A phenylalanine at the end of a helix, flanked by arginine and valine, marks a largely helical site on the HPt domain-containing protein of Monoglobus pectinilyticus. The binder examined against it was an antibody Fv. Nothing was measured: all structures were computed, and every change in binding reflects how a model rated the predicted interface.

Target sequence: MTIIEFWDELGIDKDEVSARFVGNMDLAAKCTMKYIDDNTFNELQTAMAEQNYSGIEIAAHTLKGVAGNLGFSEIQKIGQRMVDNVRANIYDSLDEDFEKLKIEQKKVCELAKQL

Starting Fv: VH: EVQLQESGPSLVKPSQTLSLTCSVTGDEMYLGMTSWIRKFPGNKLEYMGYIAVLGLEIYHPSLKSRISITRDTSKNQHYLQLSSVTTEDTATYYCANFALSYWGEGTLVTVSA VL: DIVLTQSPATLSVTPGDSVSLSCRASQSVEDYLHWYQQKSHESPRLLIKYVPTLESGIPSRFSGSGSGTDFTLSINSVETEDFGMYFCQQAHEETFTFGGGTKLEIK

Heavy- and light-chain residues carry the prefixes H: and L: and are numbered sequentially along each chain, without an antibody numbering scheme. Unprefixed residues belong to the target. Each mutant was made from, and compared with, the best design so far, called the template.

The first substitution was H:L54→F in CDR-H2, where leucine lay against K34, Y35, D38 and V66. According to the model, it likely diminished binding. The mutant could not be placed reliably on the target, so no new contacts could be assigned. The rigid ring may have fitted less readily than leucine.

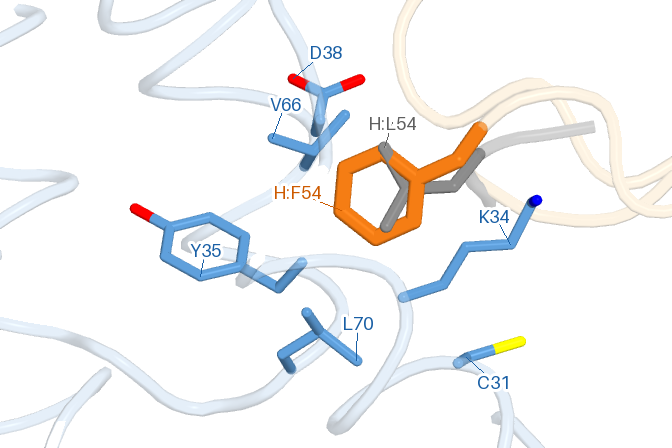
H:L54→F is shown with target residues K34, Y35, D38 and V66, with the old side chain gray, the new one orange and the target's residues blue. Dashes in these pictures mark polar contacts in a single prediction; some don't hold up in repeat predictions, and the text doesn't count them.

H:Y50→D replaced a CDR-H2 tyrosine that rested on L27. Following this substitution, the Fv was predicted to bind less tightly. Its position on the target became uncertain, perhaps because a short, charged carboxylate is a poor partner for leucine.

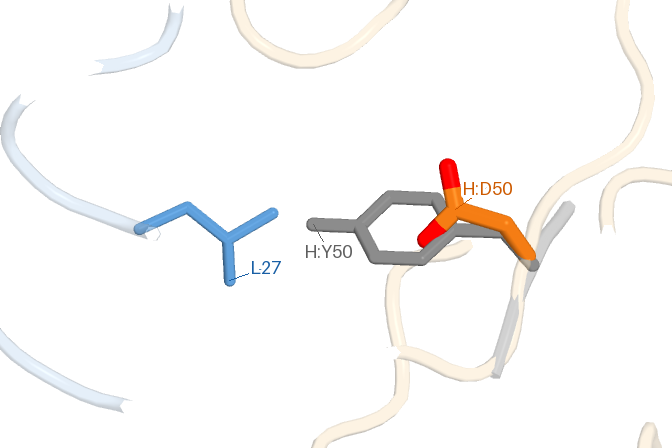
H:Y50→D is shown beside L27.

In CDR-H1, H:Y30→W enlarged a ring that lay over G68 and N69. The model marked this as probably a worse binder. No dependable arrangement of the complex emerged, leaving it open whether the indole was too large or the hydroxyl was missed.

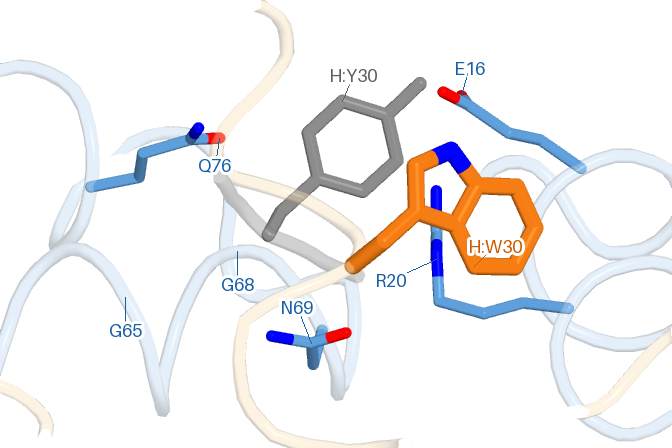
H:Y30→W is shown near R20, G65, G68 and N69.

L:E94→S shortened a CDR-L3 side chain that hydrogen-bonded to N24. By the model's account, binding likely weakened. The docking was again uncertain. Serine can form hydrogen bonds, but it lacks glutamate's reach and charge, either of which may have mattered.

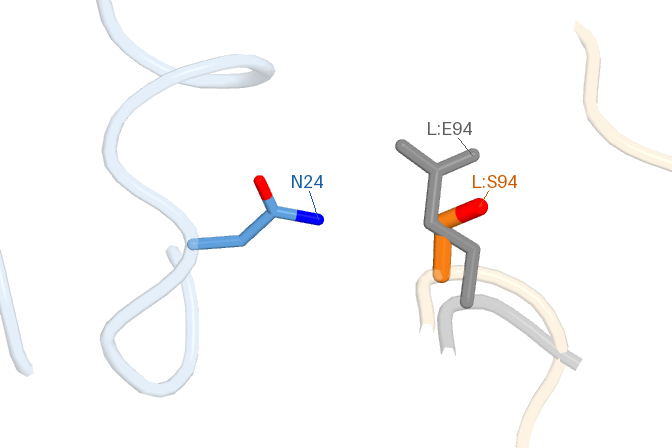
L:E94→S is shown beside N24.

H:L54→R put a positive charge in place of the leucine contacting K34, Y35, D38 and V66. The resulting Fv was expected to bind less tightly. The model settled on no clear binding mode. Although D38 offered an opposite charge, arginine may have been ill suited to the neighboring K34 and the nonpolar V66.

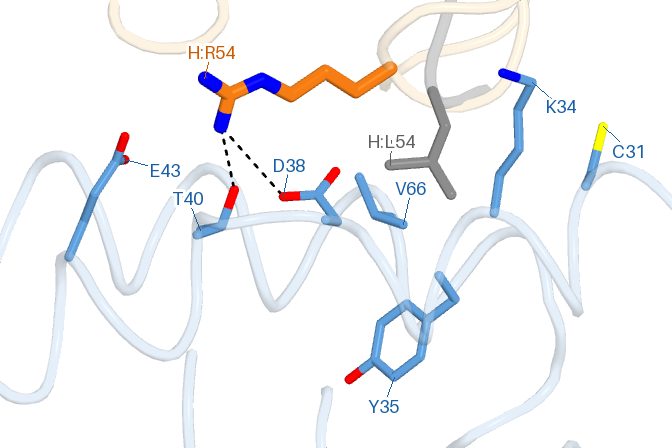
H:L54→R is shown with K34, Y35, D38 and V66.

The next mutant, H:M29→N + H:L54→W + L:H34→L, altered the same leucine, a CDR-H1 methionine that grazed H61 and K64, and a CDR-L1 histidine that grazed V22. It was probably a neutral change in the model, and the template was kept. H:N29 hydrogen-bonded to K64, H:W54 reached N69 and L70 but left Y35, and L:L34 remained marginal. Elsewhere, the light chain gained contacts with G23 and N24, while H:Y50 lost L27 and H:V53 lost C31 and N69. Gains and losses may have balanced.

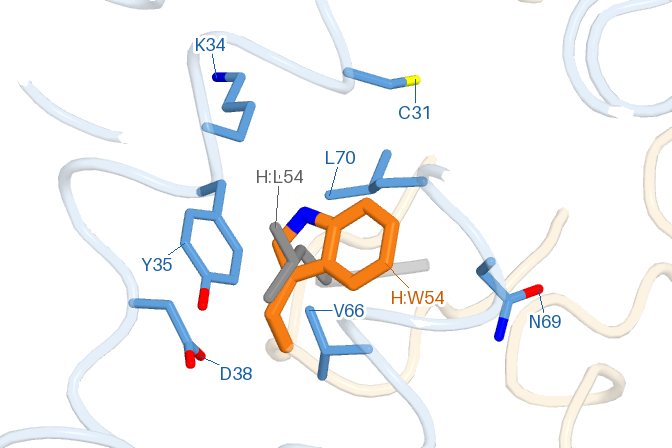
H:L54→W is shown with K34, Y35, D38, V66, N69 and L70.

H:G32→Y added a side chain in CDR-H1 where glycine had only brushed N69. The model indicated that this likely enhanced binding, and the mutant became the template. The ring lay against G65, V66 and N69. H:E28 gained a hydrogen bond to H61 and H:M29 engaged N69, although framework residue H:T73 lost its bond to T62. Glycine leaves an open patch on a helix, and the ring plausibly filled the one at G65.

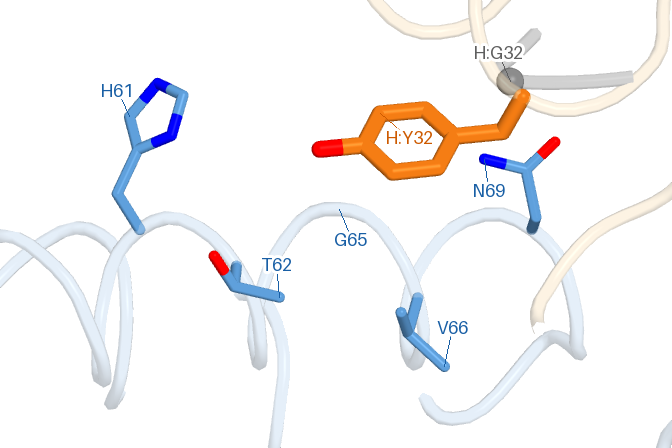
H:G32→Y is shown with T62, G65, V66 and N69.

H:L54→Y again replaced the leucine beside K34, Y35, D38 and V66. With this substitution, the Fv was predicted to bind far less tightly. The complex could not be modelled with confidence, so the contacts offered no explanation. Size alone seemed insufficient, since tryptophan had been tolerated, albeit alongside other substitutions.

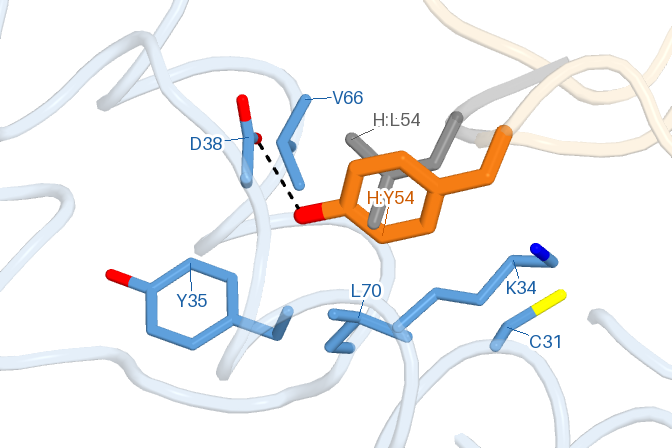
H:L54→Y is shown with K34, Y35, D38 and V66.

H:F98→Y added a hydroxyl to the CDR-H3 ring that contacted F21, V22 and L27. The prediction was of a probably better binder, which became the template. Tyrosine kept those contacts and hydrogen-bonded to N24, while a salt bridge between L:E94 and K30 disappeared. The likely advantage was a polar bond added without sacrificing nonpolar contact.

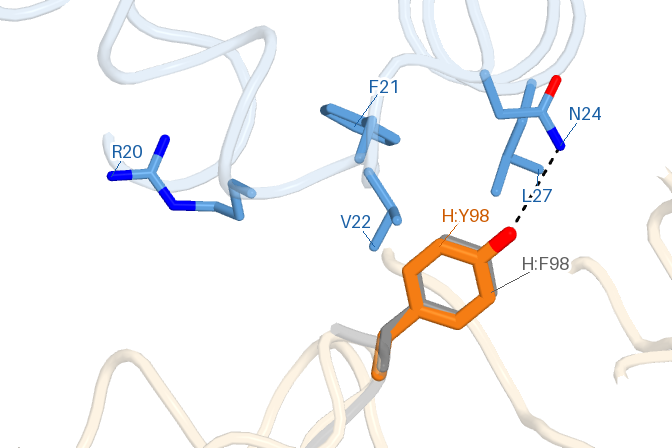
H:F98→Y is shown with F21, V22, N24 and L27.

In H:Y32→F + H:M33→F + L:Y50→F, the outgoing residues were the tyrosine on G65, V66 and N69, its CDR-H1 neighbor on F21, and a CDR-L2 tyrosine on V22. From what the model said, the combination likely enhanced binding, and it was carried forward as the template. H:F32 covered T62, G65 and V66, H:F33 spanned R20, F21 and L27, and L:F50 stayed on V22. H:T73 formed hydrogen bonds with H61 and T62. Broader nonpolar coverage may have helped, but this mutant could not apportion the credit.

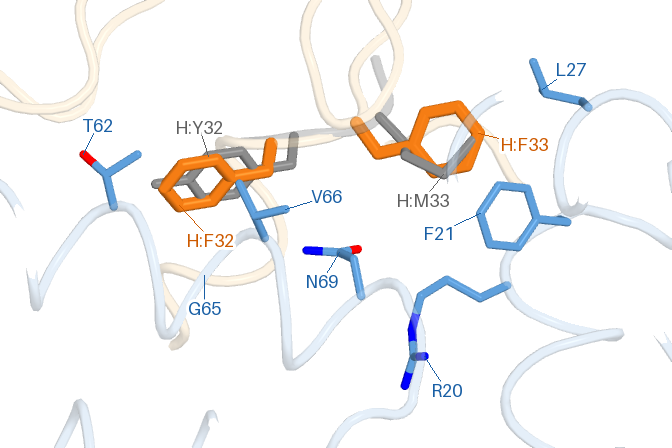
H:Y32→F + H:M33→F is shown with R20, F21, L27, T62, G65 and V66.

H:L54→F was then made in this template, where leucine still touched K34, Y35, D38 and V66. The mutant was expected to bind less tightly. Phenylalanine kept the same partners and the light chain gained contacts at V22 and G23, but H:T73 lost its bonds to H61 and T62. The ring may have shifted the Fv enough to disturb that edge of the interface.

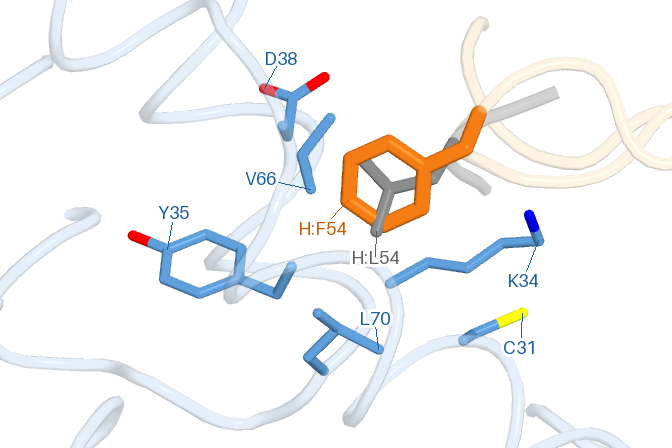
H:L54→F is shown with C31, K34, Y35, D38, V66 and L70.

H:A99→R lengthened a CDR-H3 residue that only skimmed A19, R20 and V22. This was rated as probably a worse binder. Arginine touched the same residues just as lightly, so the contacts did not explain the result, though repulsion from R20 was possible.

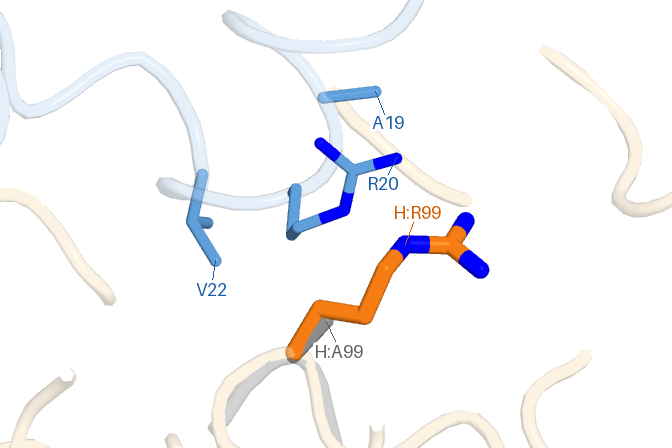
H:A99→R is shown with A19, R20 and V22.

H:F32→Y restored the hydroxyl to the ring lying on T62, G65 and V66. In the model, this likely diminished binding. The ring kept its partners, but H:T73 lost its bonds to H61 and T62, and framework residue H:N76 lost its bond to H61. This single reversal showed that phenylalanine was preferred in this template, perhaps because the hydroxyl displaced the nearby framework.

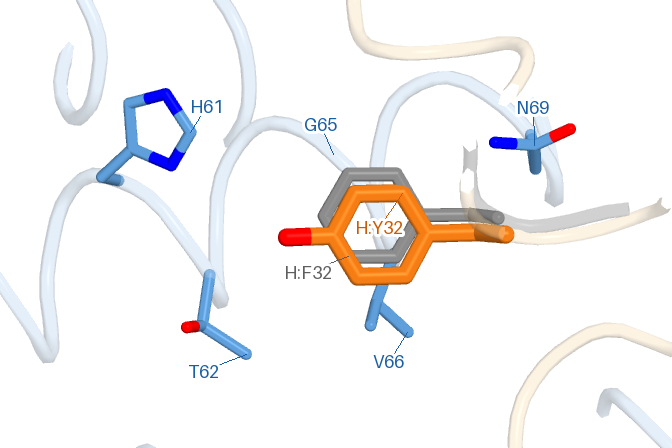
H:F32→Y is shown with H61, T62, G65 and V66.

L:D31→T + L:F50→Y + L:E93→T changed the ring on V22 together with acidic residues in CDR-L1 and CDR-L3 that had no stable target contact. Afterward, the Fv was predicted to bind far less tightly. L:Y50 added a hydrogen bond to the V22 backbone and the threonines found no steady partner, while H:F33 lost R20 and H:T73 lost H61 and T62. Removing negative charge may have weakened attraction to a site bearing R20, K30 and K34, but no substitution was isolated.

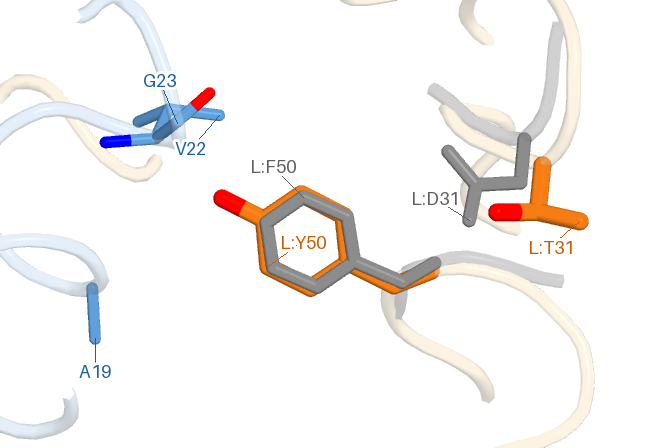
L:F50→Y + L:D31→T is shown with A19, V22 and G23.

H:M29→Q + H:F32→Y + H:L54→F replaced the ring over G65, the leucine beside Y35, and a methionine that by now lay against R20, G68 and N69. The computed verdict was probably a worse binder. H:Q29 kept only the backbone hydrogen bond to N69, H:Y32 left T62, and the framework bonds to H61 and T62 vanished, although H:F54 additionally reached C31 and L70. Both aromatic substitutions had been unfavorable alone, so glutamine's share was unclear.

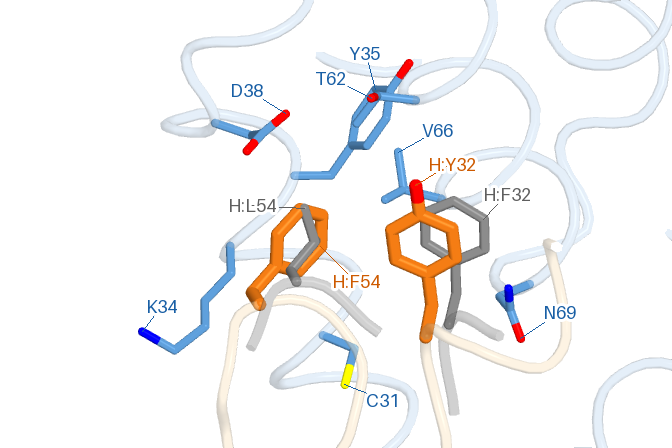
H:L54→F + H:F32→Y is shown with C31, K34, Y35, D38, T62 and V66.

H:F32→I put a branched aliphatic side chain in place of the ring on T62, G65 and V66. The model suggested that this likely diminished binding greatly. Isoleucine offered only a backbone hydrogen bond to N69, H:E28 lost its contact with H61 and salt bridge with K64, and H:M29 left G68. Hydrophobicity alone was apparently insufficient without a ring's reach and flat face.

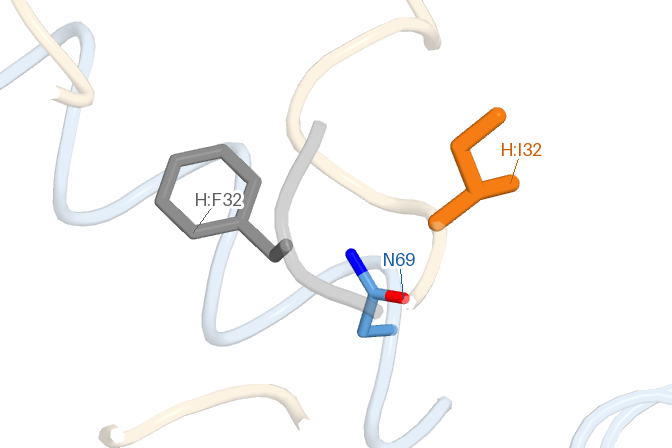
H:F32→I is shown near N69, with the old binder laid onto the new pose.

H:Y98→V removed the ring that contacted F21, V22 and L27. Following this substitution, the Fv was expected to bind far less tightly. Valine merely brushed R20 and V22. Despite new contacts elsewhere, H:F33 lost L27, and H:T73 and H:N76 lost their bonds to H61. Valine was probably too short to span this nonpolar patch.

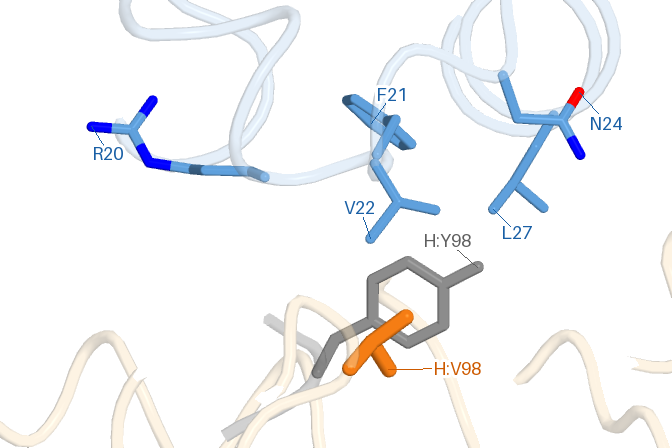
H:Y98→V is shown with R20, F21, V22, N24 and L27.

H:M29→Q + H:F32→Y + H:V53→L changed the methionine on R20, G68 and N69, the ring over G65, and a CDR-H2 valine set among C31, V66, N69 and L70. The model marked it as probably a much worse binder. H:L53 kept valine's partners, and H:Q29 hydrogen-bonded to R20 and retained its backbone bond to N69 but lost methionine's packing. H:Y32 left T62, H:E28 left H61, and the H:T73 bonds broke. The larger leucine may have compounded tyrosine's cost, though it was never examined alone.

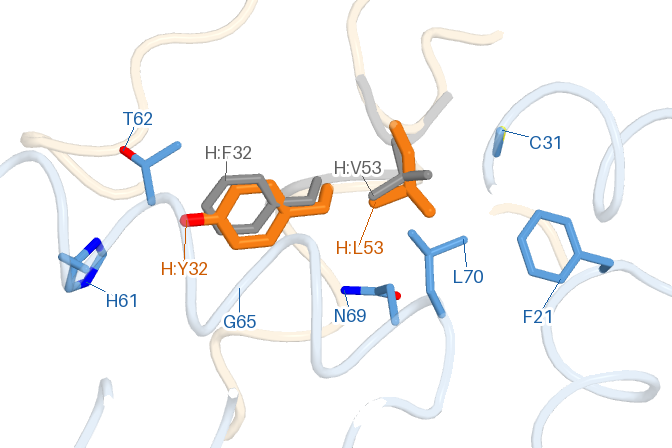
H:V53→L + H:F32→Y is shown with C31, H61, T62, G65, N69 and L70.

The best design overall was therefore H:G32→F + H:M33→F + H:F98→Y + L:Y50→F. It had a confidently modelled interface and was predicted to bind far better than the starting Fv.

Final Fv: VH: EVQLQESGPSLVKPSQTLSLTCSVTGDEMYLFFTSWIRKFPGNKLEYMGYIAVLGLEIYHPSLKSRISITRDTSKNQHYLQLSSVTTEDTATYYCANYALSYWGEGTLVTVSA VL: DIVLTQSPATLSVTPGDSVSLSCRASQSVEDYLHWYQQKSHESPRLLIKFVPTLESGIPSRFSGSGSGTDFTLSINSVETEDFGMYFCQQAHEETFTFGGGTKLEIK

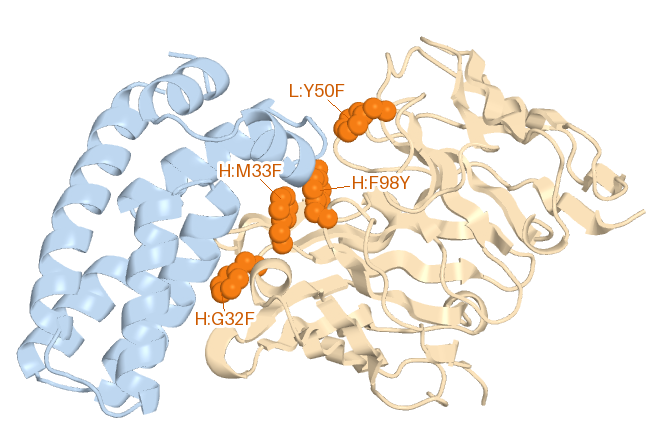
The final complex is shown with the target pale blue, the binder pale orange and the side chains that differ from the start as orange spheres.

Taken together, the predictions favored aromatic rings on two patches of this target. Over T62, G65 and V66, H:32 did best as phenylalanine, with tyrosine preferred to glycine and isoleucine strongly disfavored. Over F21, V22 and L27, H:98 did best as tyrosine, although its bond to N24 did not persist in the final model. H:F33, H:Y50 and L:F50 completed the cover of that patch, but the benefits of H:F33 and L:F50 were never isolated. Between the patches, the favored design kept compact aliphatic residues, H:V53 against C31 and L70 and H:L54 against K34 and Y35. At the edge, H:M29 held N69, H:E28 paired with K64, and H:T73 and H:N76 made hydrogen bonds around H61 and T62 that often disappeared in lower-ranked mutants.

The predictions argued against phenylalanine, tyrosine or arginine at H:54, aspartate at H:50, valine at H:98 and arginine at H:99, and, in the starting Fv, against tryptophan at H:30 and serine at L:94. They favored a binder that covered the open glycine and the nonpolar patch around F21 with rings while preserving the polar contacts at the rim.